# A Three-Helix Minibinder on a DUF448 Domain-Containing Protein

The target is a DUF448 domain-containing protein from Auritidibacter.

Target sequence: MGSRLPVRTCIGCRAQQETPNLVRCACDMTADTRFVVVDWQRKLPGRGAWIHPNTQCVRRAVKSGAFHRAFRTRVNAESLRAVEAEFSKVLGELNQGQESGSKI

Starting binder sequence: HFMSEKERREEEVLRKSALWIIEVIIESLEEKDDPEAKEGVKTLKKLQRQVKNKEISYKEAYKKLEKIYKKIEKFLQ

In silico complex, binder last:
């Protein structure tokens, strides 16, 4: 009787998780550069890889080559560094809350 | 004809991602002491400005970024 939400494996820690708890990353497999982007809204075309939204899982996935395995191709290294930077920025903003937005 | 809400969300996400990718590539090229790499930095900074100022679409931004990357990827390993 139970319906289940889709389950995916986090490519960072390899734990299975229902998709509301994961973030999708996408890669346009038709482009030679194979840039990986963070698909926060799950609306981008292309193959997807799923990951917990925390720096530990993202860093582990990048260091271990998990993105290459998930997309079954060599993906762009600079875009993986960009993925790490984007997650760090977004997670840092969430942790600091909405009351404190200015450093200047 | 107006852009759908979905298209606006896709554009915003992809534009931000392009800016992150451009910045990382610039950082990597600046580590190289090579005139061709320095010309790549100049071209990428121009593209970065165009993306930030919405002077080009995100689709054109990624097409340009791909062409630039192919020219300078030899410096990036």

Every structure and every verdict on binding below is computed, not measured; the verdicts rest on a predicted score for the interface.

## Around Phe35 and Lys43

The first variant carries three replacements, K6N and V13S on the binder's helix 1 and L65K on its helix 3. In the starting design, Lys6 has no lasting contact with the target, Val13 grazes the target's Val38, and Leu65 lies against the target's Phe35. The variant scores far below the starting design, which remains the current lead. The model no longer settles on a way of docking the binder, so no new contacts can be read. One plausible cost is the charge that L65K sets beside nonpolar Phe35, though the three replacements cannot be separated.

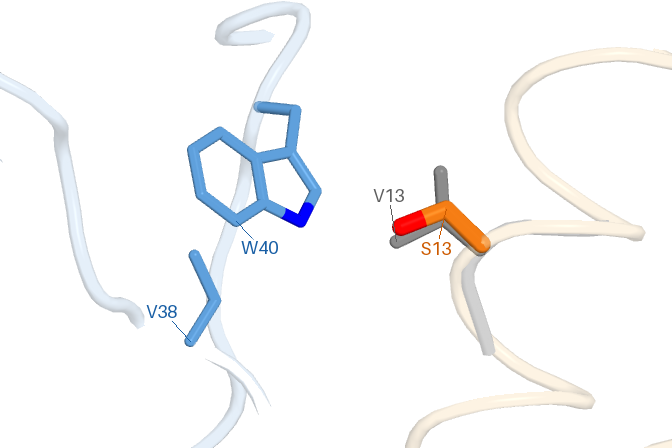
V13S laid onto the earlier design's pose, near target residues Val38 and Trp40, with the old side chain in gray, the new one in orange and the target's residues in blue. Here and below, any dashes link polar atoms that lie close in one sampled model; the description keeps to bonds found in a majority of the models.

The next variant combines K6R, E10R, S28L and Y62H. Before the change, binder Glu10 rests against the target's Lys43, Ser28 hydrogen-bonds to the target's Arg81, and Tyr62 covers Phe35; Lys6 is still without a lasting partner. The predicted loss is again large, the docked arrangement is lost, and the lead stays as it was. E10R would bring a positive charge towards Lys43, which may contribute, but the result belongs to the group of four.

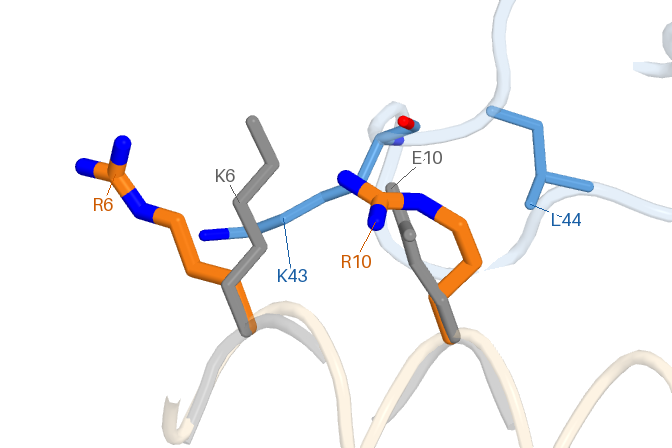
E10R and K6R laid onto the earlier design's pose, near target residues Lys43 and Leu44.

## The Asp32 and Thr33 loop

Binder residue 66, on helix 3, faces a polar loop of the target. Here the replacement is E66L. The original Glu66 hydrogen-bonds to the backbone of the target's Asp32 and touches Thr33, although its negative charge also sits close to that of Asp32. With leucine in place, the modelled interaction gets much weaker, and the current lead is kept. Leu66 touches Thr33 and Phe35 but has no polar group with which to replace the lost hydrogen bond, a likely part of the cost.

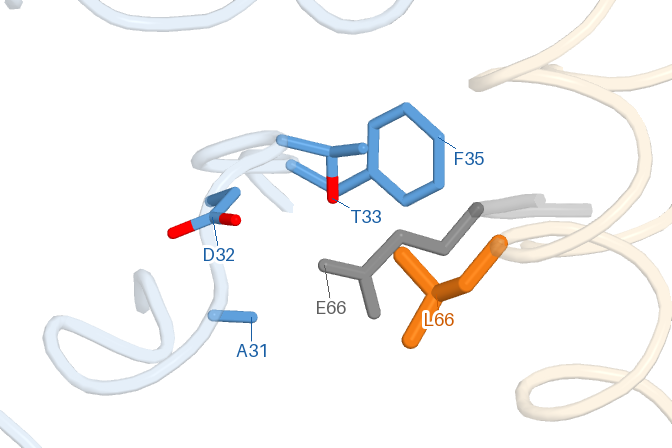
E66L beside target residues Ala31, Asp32, Thr33 and Phe35.

At the same position, E66F puts an aromatic ring where Glu66 makes its hydrogen bond to Asp32 and its contact with Thr33. This variant too scores far below the lead, which does not change. Phe66 reaches the same two target residues as leucine did, Thr33 and Phe35. Since each replacement was made alone, the pair suggests that a large nonpolar side chain suits this polar stretch poorly, even when it gains contact with Phe35.

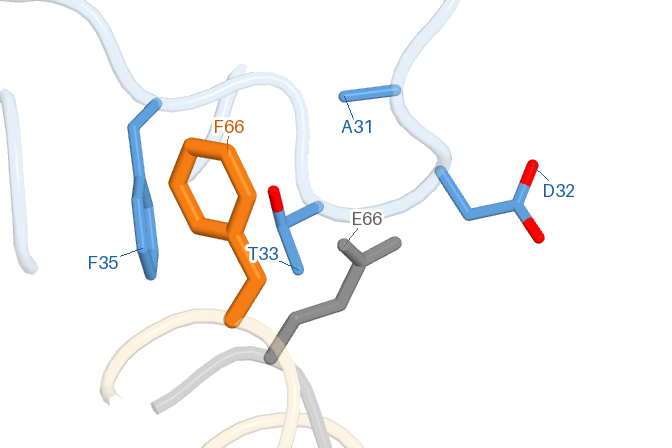
E66F beside target residues Ala31, Asp32, Thr33 and Phe35.

## Leu44 and the helix at Glu86

On helix 1, L14Y replaces a leucine that rests against the target's Leu44. The modelled interaction gets stronger, and L14Y is carried forward into a new lead. Tyr14 keeps Leu44 and adds the target's Val37, while binder Glu10 loses its contact with Lys43. The larger aromatic side chain probably helps by covering more nonpolar surface, and because the replacement stands alone, the predicted gain can be assigned to it.

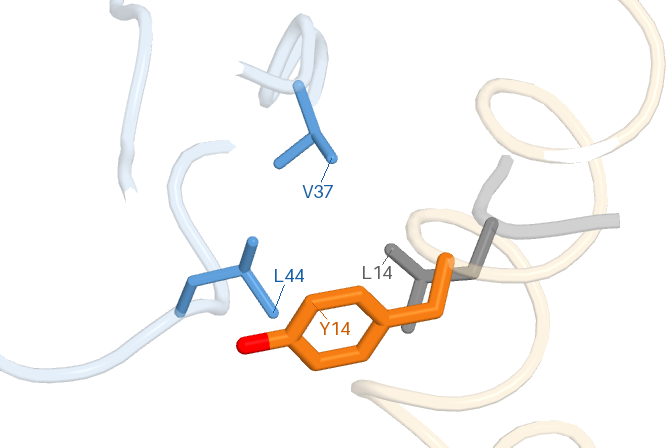
L14Y beside target residues Val37 and Leu44.

Four replacements on helix 1 follow: E10F, R15I, K16N and W20T. In the current lead, Glu10 now touches Leu44, Arg15 has no lasting contact, Lys16 grazes the target's Trp40 and Glu86, and Trp20 lies across Ala85, Glu86 and Lys89. The variant scores below the lead, a plain loss, and is set aside. Phe10 gathers Lys43, Leu44 and Pro45, yet Ile15 and Asn16 hold nothing, and Thr20 reaches only Ala82 and Glu86. Threonine is much smaller than tryptophan, so lost coverage at position 20 may outweigh what Phe10 gains.

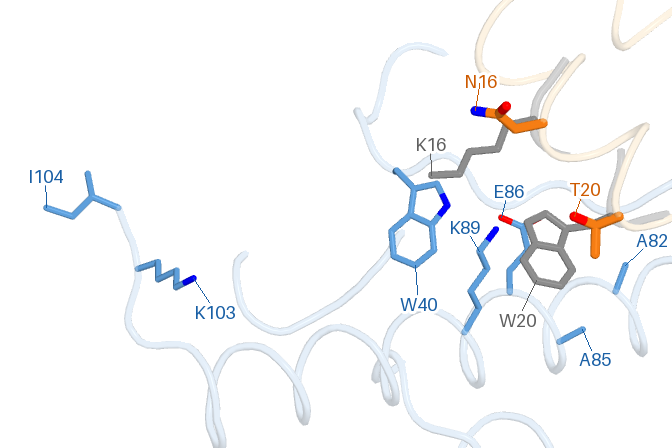
W20T and K16N beside target residues Trp40, Ala82, Ala85, Glu86, Lys89, Lys103 and Ile104.

## From Asp28 to Phe35, and the flank at Glu78

The next variant joins E12N, Y14I and E66K. Glu12 only brushes the target's Gln41, Tyr14 covers Val37 and Leu44, and Glu66 holds its hydrogen bond to the Asp32 backbone and its contact with Thr33. There is a large predicted loss, and the lead stands. Asn12 finds no partner and Ile14 keeps just a slight touch on Leu44. Lys66 forms a salt bridge with the target's Asp28 and touches Ala31 and Thr33, while binder Tyr69 gains Phe35. The new salt bridge evidently does not rescue the variant; the smaller side chain at position 14 may be part of the reason.

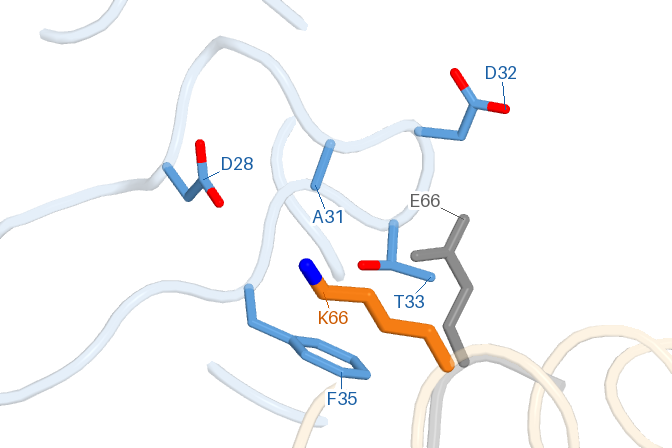
E66K beside target residues Asp28, Ala31, Asp32, Thr33 and Phe35.

V24L, E66M and Y69F come together next. Val24 rests against the target's Arg81 and Ala82, Glu66 keeps its place by Asp32 and Thr33, and Tyr69 touches Thr33 and Glu78 while hydrogen-bonding to Asn76 and Glu78. The variant falls far below the lead, without a dependable docked arrangement to inspect, and nothing is carried forward. Phenylalanine lacks the hydroxyl that tyrosine offers for hydrogen bonding, which could matter at position 69, but the three changes remain entangled.

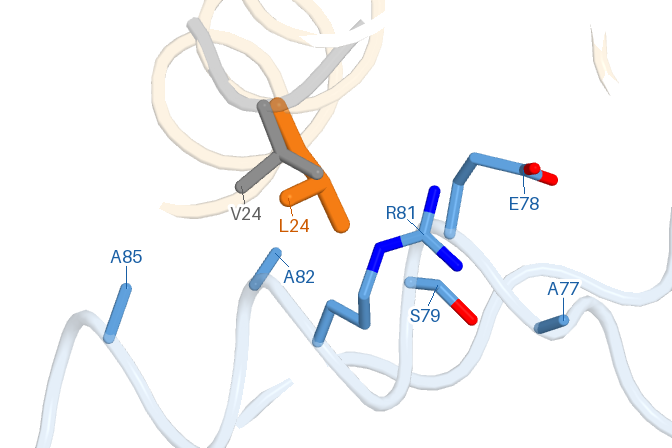
V24L laid onto the earlier design's pose, near target residues Ala77, Glu78, Ser79, Arg81, Ala82 and Ala85.

Charge is altered in the variant with S28D, L65E and K70R. Ser28 hydrogen-bonds to Arg81, Leu65 lies on Phe35, and Lys70 forms a salt bridge with Asp32. On paper, S28D offers Arg81 an opposite charge and K70R preserves a positive one. The modelled interaction nevertheless becomes much weaker, no firm docking emerges, and the lead is unchanged. The clearest chemical mismatch is L65E, a charged side chain facing Phe35, although this variant cannot show that it is decisive.

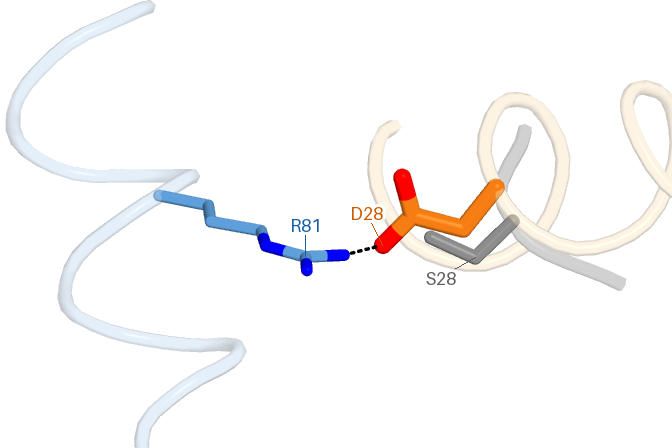
S28D beside target residue Arg81.

With Y62A, the helix 3 tyrosine that covers Phe35 becomes alanine. The predicted loss is large, and Tyr62 stays in the lead. Ala62 has no lasting contact with the target. Elsewhere, binder Tyr14 picks up Asp28 and binder Tyr58 gains a hydrogen bond to it, but these do not make up the difference. Only one residue was changed, so the loss can be traced to it: alanine is probably too small to cover Phe35.

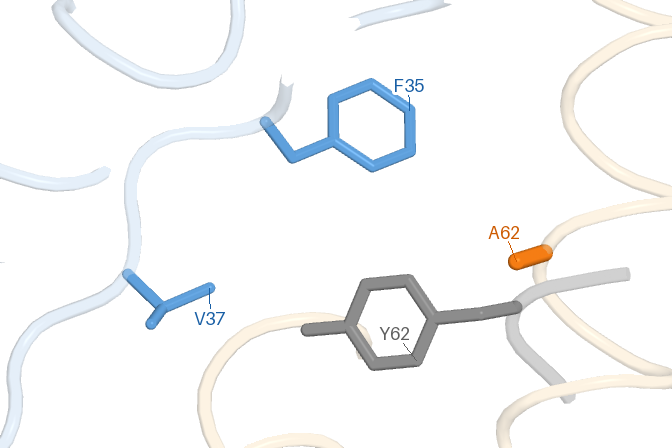
Y62A beside target residues Phe35 and Val37.

## Charged partners and the strand at Val37

Three positions change at once in R9E, K16R and E66S. Arg9 rests against Lys43 despite their like charges, Lys16 grazes Trp40 and Glu86, and Glu66 sits by Asp32 and Thr33 as before. The variant scores above the lead, and all three replacements are carried forward. Glu9 now forms a salt bridge with Lys43, and Arg16 forms one with Glu86. Ser66 makes only light contact with Asp32, Thr33 and Phe35. Tyr62 also reaches Val37, and Tyr69 lies against Asn76. Opposite charges at positions 9 and 16 offer a reasonable explanation, but the gain belongs to the set.

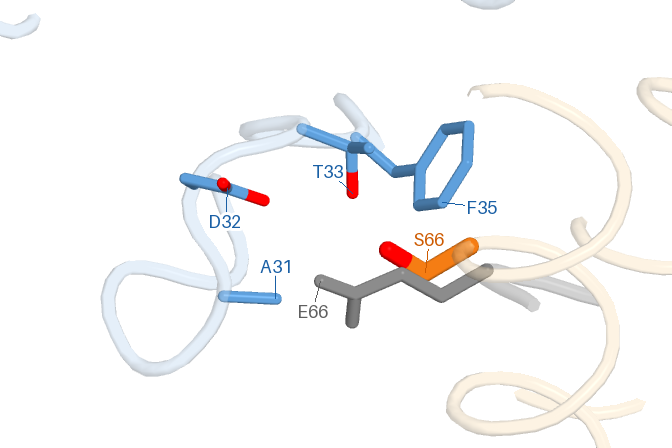
E66S beside target residues Ala31, Asp32, Thr33 and Phe35.

The following variant has E10I, E11S, S17G and K63R. Glu10 touches Leu44, Ser17 touches Val37 and hydrogen-bonds to the backbone of Val38, and neither Glu11 nor Lys63 has a lasting target contact. The modelled interaction gets stronger, and all four replacements join the lead. Ile10 still lies on Leu44, Gly17 keeps only a light touch on Val37, and Ser11 and Arg63 remain without partners, while binder Val13 gains Lys43. A nonpolar side chain against Leu44 likely suits better than a charged one, though no single replacement can claim the gain.

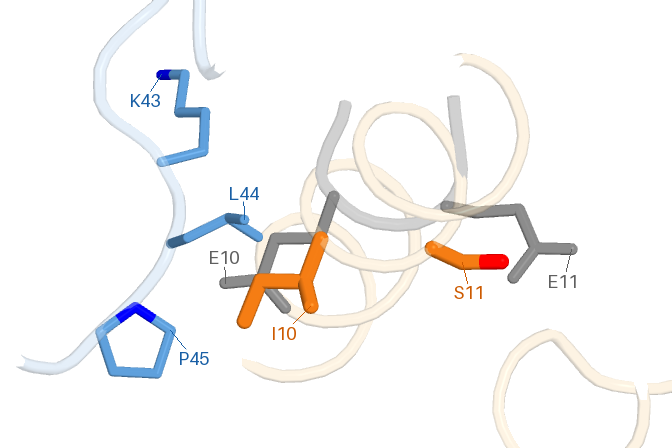
E10I and E11S beside target residues Lys43, Leu44 and Pro45.

## Between Val37, Ala82 and Lys43

G17M, I21V and S28A are made together on helix 1. Gly17 lightly touches Val37, Ile21 sits against Phe35, Ser79 and Ala82, and Ser28 hydrogen-bonds to Arg81. The variant scores far below the lead and is dropped. Met17 gains Val36 and Val37, but Val21 loses Ala82 and Ala28 has no partner. Three other binder contacts also disappear: Val13 with Asp39, Arg16 with Trp40, and the hydrogen bond from Ser66 to Thr33. Added contact at position 17 does not compensate, and the smaller side chains at 21 and 28 may each carry some of the loss.

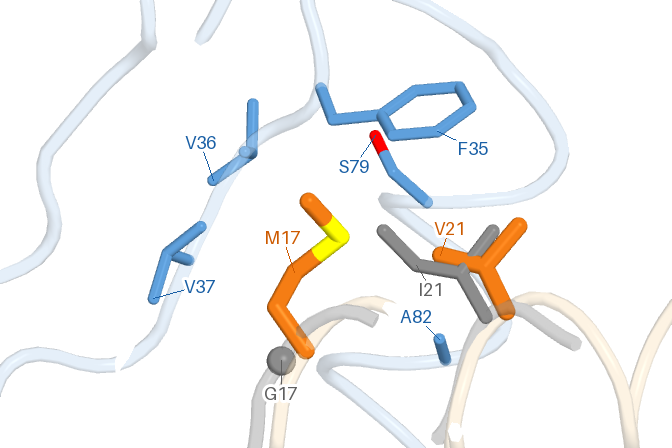
I21V and G17M beside target residues Phe35, Val36, Val37, Ser79 and Ala82.

K6M changes a lysine that, in the current lead, hydrogen-bonds to the backbone of Lys43. The score is about level with the lead's, and the lead keeps Lys6. Met6 has no lasting contact with the target. Its side chain cannot replace the hydrogen bond, so that bond seems to add little to the predicted interaction.

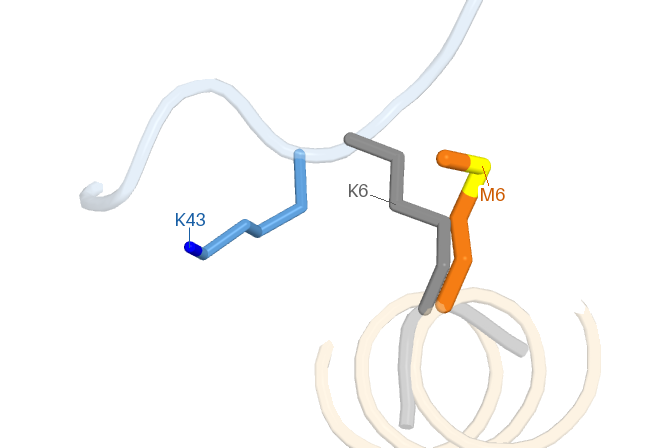
K6M beside target residue Lys43.

In the variant with K6R, E9K, Y69R and L76F, four contacting residues change. Lys6 has its hydrogen bond to the Lys43 backbone and Glu9 its salt bridge with Lys43. Tyr69 touches Thr33, Asn76 and Glu78, with hydrogen bonds to the latter two, and Leu76 rests on Glu78. The predicted loss is large, the docking becomes uncertain, and the lead is retained. E9K would replace an attraction to Lys43 with a repulsion, a likely contributor among four.

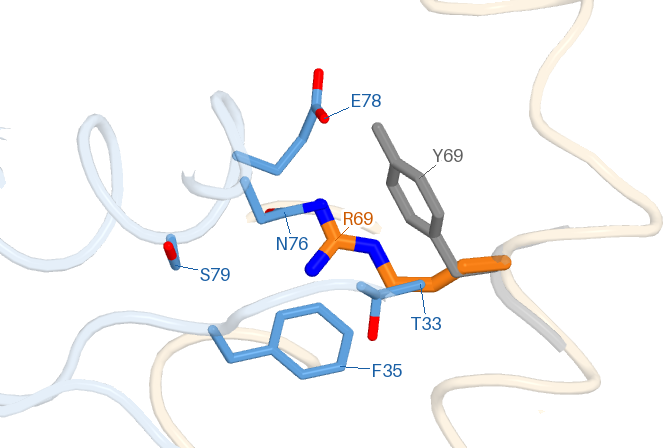
Y69R laid onto the earlier design's pose, near target residues Thr33, Phe35, Asn76, Glu78 and Ser79.

E9D, Y14N and I21M form another variant. Glu9 pairs with Lys43, Tyr14 covers Asp28, Val37 and Leu44, and Ile21 lies against Phe35, Ser79 and Ala82. The modelled interaction becomes far weaker, with no reliable arrangement from which to read contacts, so the lead holds. Aspartate keeps the negative charge at position 9; the smaller, more polar asparagine at 14 is a more obvious mismatch for Val37 and Leu44, but the variant does not isolate it.

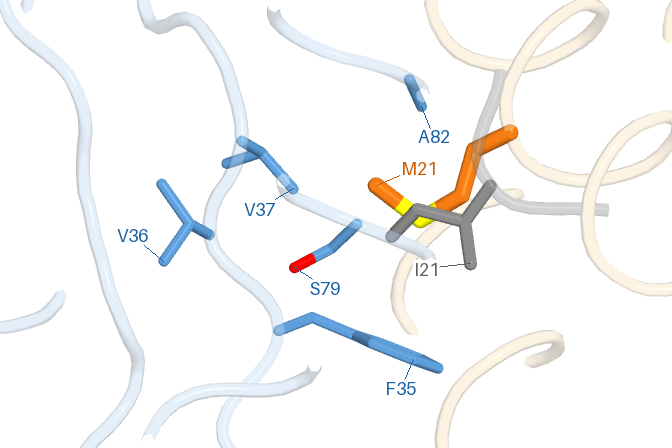
I21M beside target residues Phe35, Val36, Val37, Ser79 and Ala82.

## Leu44, Phe35 and Arg81 revisited

I10L, Y14F and L76T make modest changes of shape and polarity. Ile10 rests on Leu44, Tyr14 on Asp28, Val37 and Leu44, and Leu76 on Glu78. The variant scores below the lead, which is kept. Leu10 and Phe14 touch the same target residues as their predecessors, and Thr76 even adds a hydrogen bond to Glu78. The contacts at the changed positions therefore do not explain the loss. Elsewhere, Val13 loses Lys43 and Tyr69 loses both its hydrogen bond to Asn76 and its contact there, which may account for some of it.

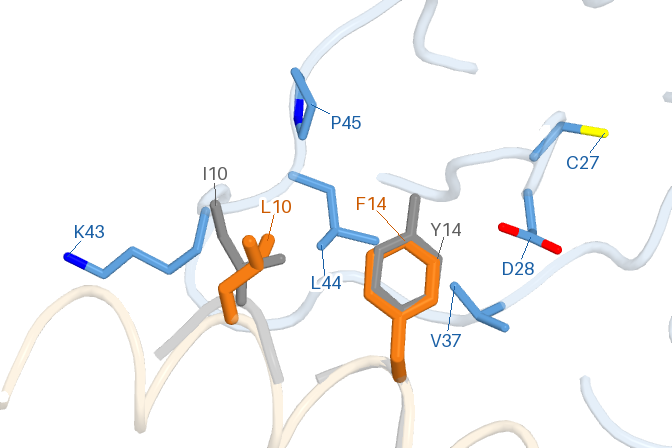
Y14F and I10L beside target residues Cys27, Asp28, Val37, Lys43, Leu44 and Pro45.

I21F places a ring where Ile21 meets Phe35, Ser79 and Ala82. There is a plain predicted loss, and Ile21 remains. Phe21 keeps Phe35 and Ser79 and adds Asn76 and Glu78, but gives up Ala82, and Tyr69 loses its hydrogen bond to Asn76. The bulkier ring is probably a poorer fit here, despite being nonpolar.

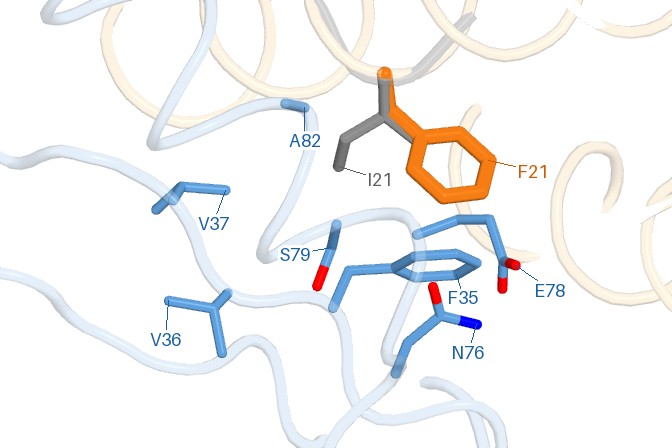
I21F beside target residues Phe35, Val36, Val37, Asn76, Glu78, Ser79 and Ala82.

I21L, V24E and S66E are combined in the next variant. Ile21 has the contacts just described, Val24 touches Arg81 and Ala82, and Ser66 touches Thr33 and hydrogen-bonds to it. The variant scores far below the lead and is not adopted. Leu21 trades Ala82 for Glu78, and Glu24 gains a salt bridge with Arg81. Glu66 keeps its bond to Thr33 but brings a negative charge near Asp32. Trp20 gains a hydrogen bond to Glu86, whereas Leu65 loses Phe35, Tyr69 loses its contact with Asn76, and Lys70 loses its salt bridge with Asp32. Repulsion between Glu66 and Asp32 is one plausible factor among the three changes.

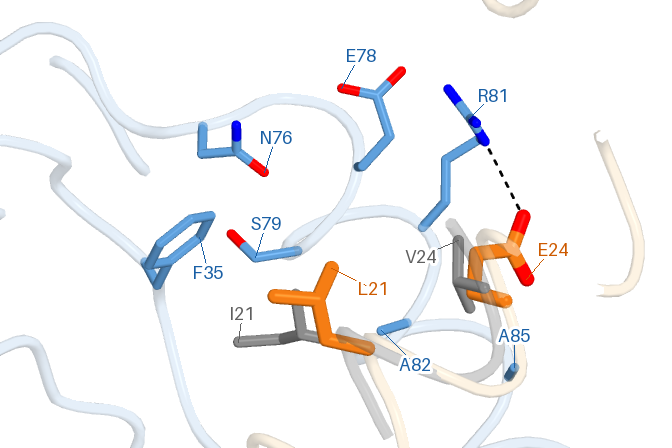
I21L and V24E beside target residues Phe35, Asn76, Glu78, Ser79, Arg81, Ala82 and Ala85.

The overall best is thus the lead formed when E10I, E11S, S17G and K63R joined L14Y, R9E, K16R and E66S. It is predicted to interact far more strongly than the starting design.

Final binder sequence: HFMSEKEREISEVYRRGALWIIEVIIESLEEKDDPEAKEGVKTLKKLQRQVKNKEISYKEAYRKLSKIYKKIEKFLQ

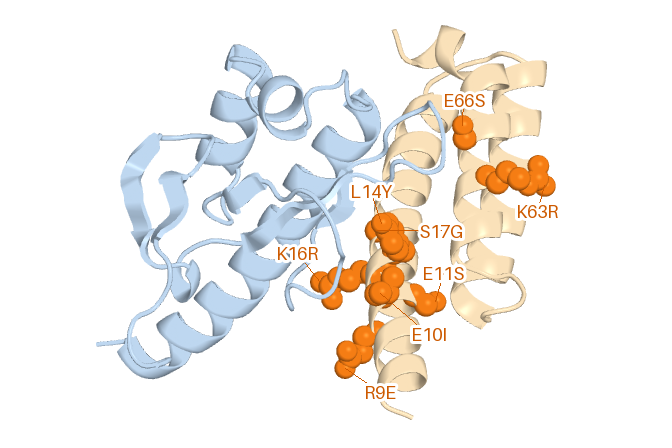
The whole final complex, with the target in pale blue, the binder in pale orange and the side chains that differ from the start shown as orange spheres.

## What this target wants from a binder

The predictions favor a nonpolar and aromatic center framed by matched charges. The firmest lessons come from replacements made alone. Tyrosine at binder position 62 should stay over Phe35, since alanine there costs a great deal. Tyrosine at 14 is preferred to leucine beside Val37 and Leu44; isoleucine, asparagine and phenylalanine appear there only in losing combinations. Isoleucine at 21 is favored over phenylalanine, and valine, methionine and leucine fare no better in company.

Position 66 calls for restraint. Leucine and phenylalanine are each strongly disfavored near Asp32 and Thr33, while small, polar serine belongs to a winning set. Lysine, methionine and a return to glutamate occur only in losing ones.

Other preferences are less certain because changes came together. The predictions favor glutamate at 9 facing Lys43, arginine at 16 facing Glu86, and isoleucine at 10 against Leu44. They also support keeping Trp20 along the helix at Ala85 to Lys89, Val24 and Ser28 near Arg81, Leu65 on Phe35, Tyr69 by Asn76 and Glu78, and Lys70 paired with Asp32. Position 6 looks tolerant, as methionine there changes little.

What to avoid, on these predictions, is a charge facing Phe35, a like charge facing Lys43, and large nonpolar groups against the Asp32 loop. A new contact or salt bridge is not enough by itself: several losing variants gain one while contacts elsewhere in the interface fall away.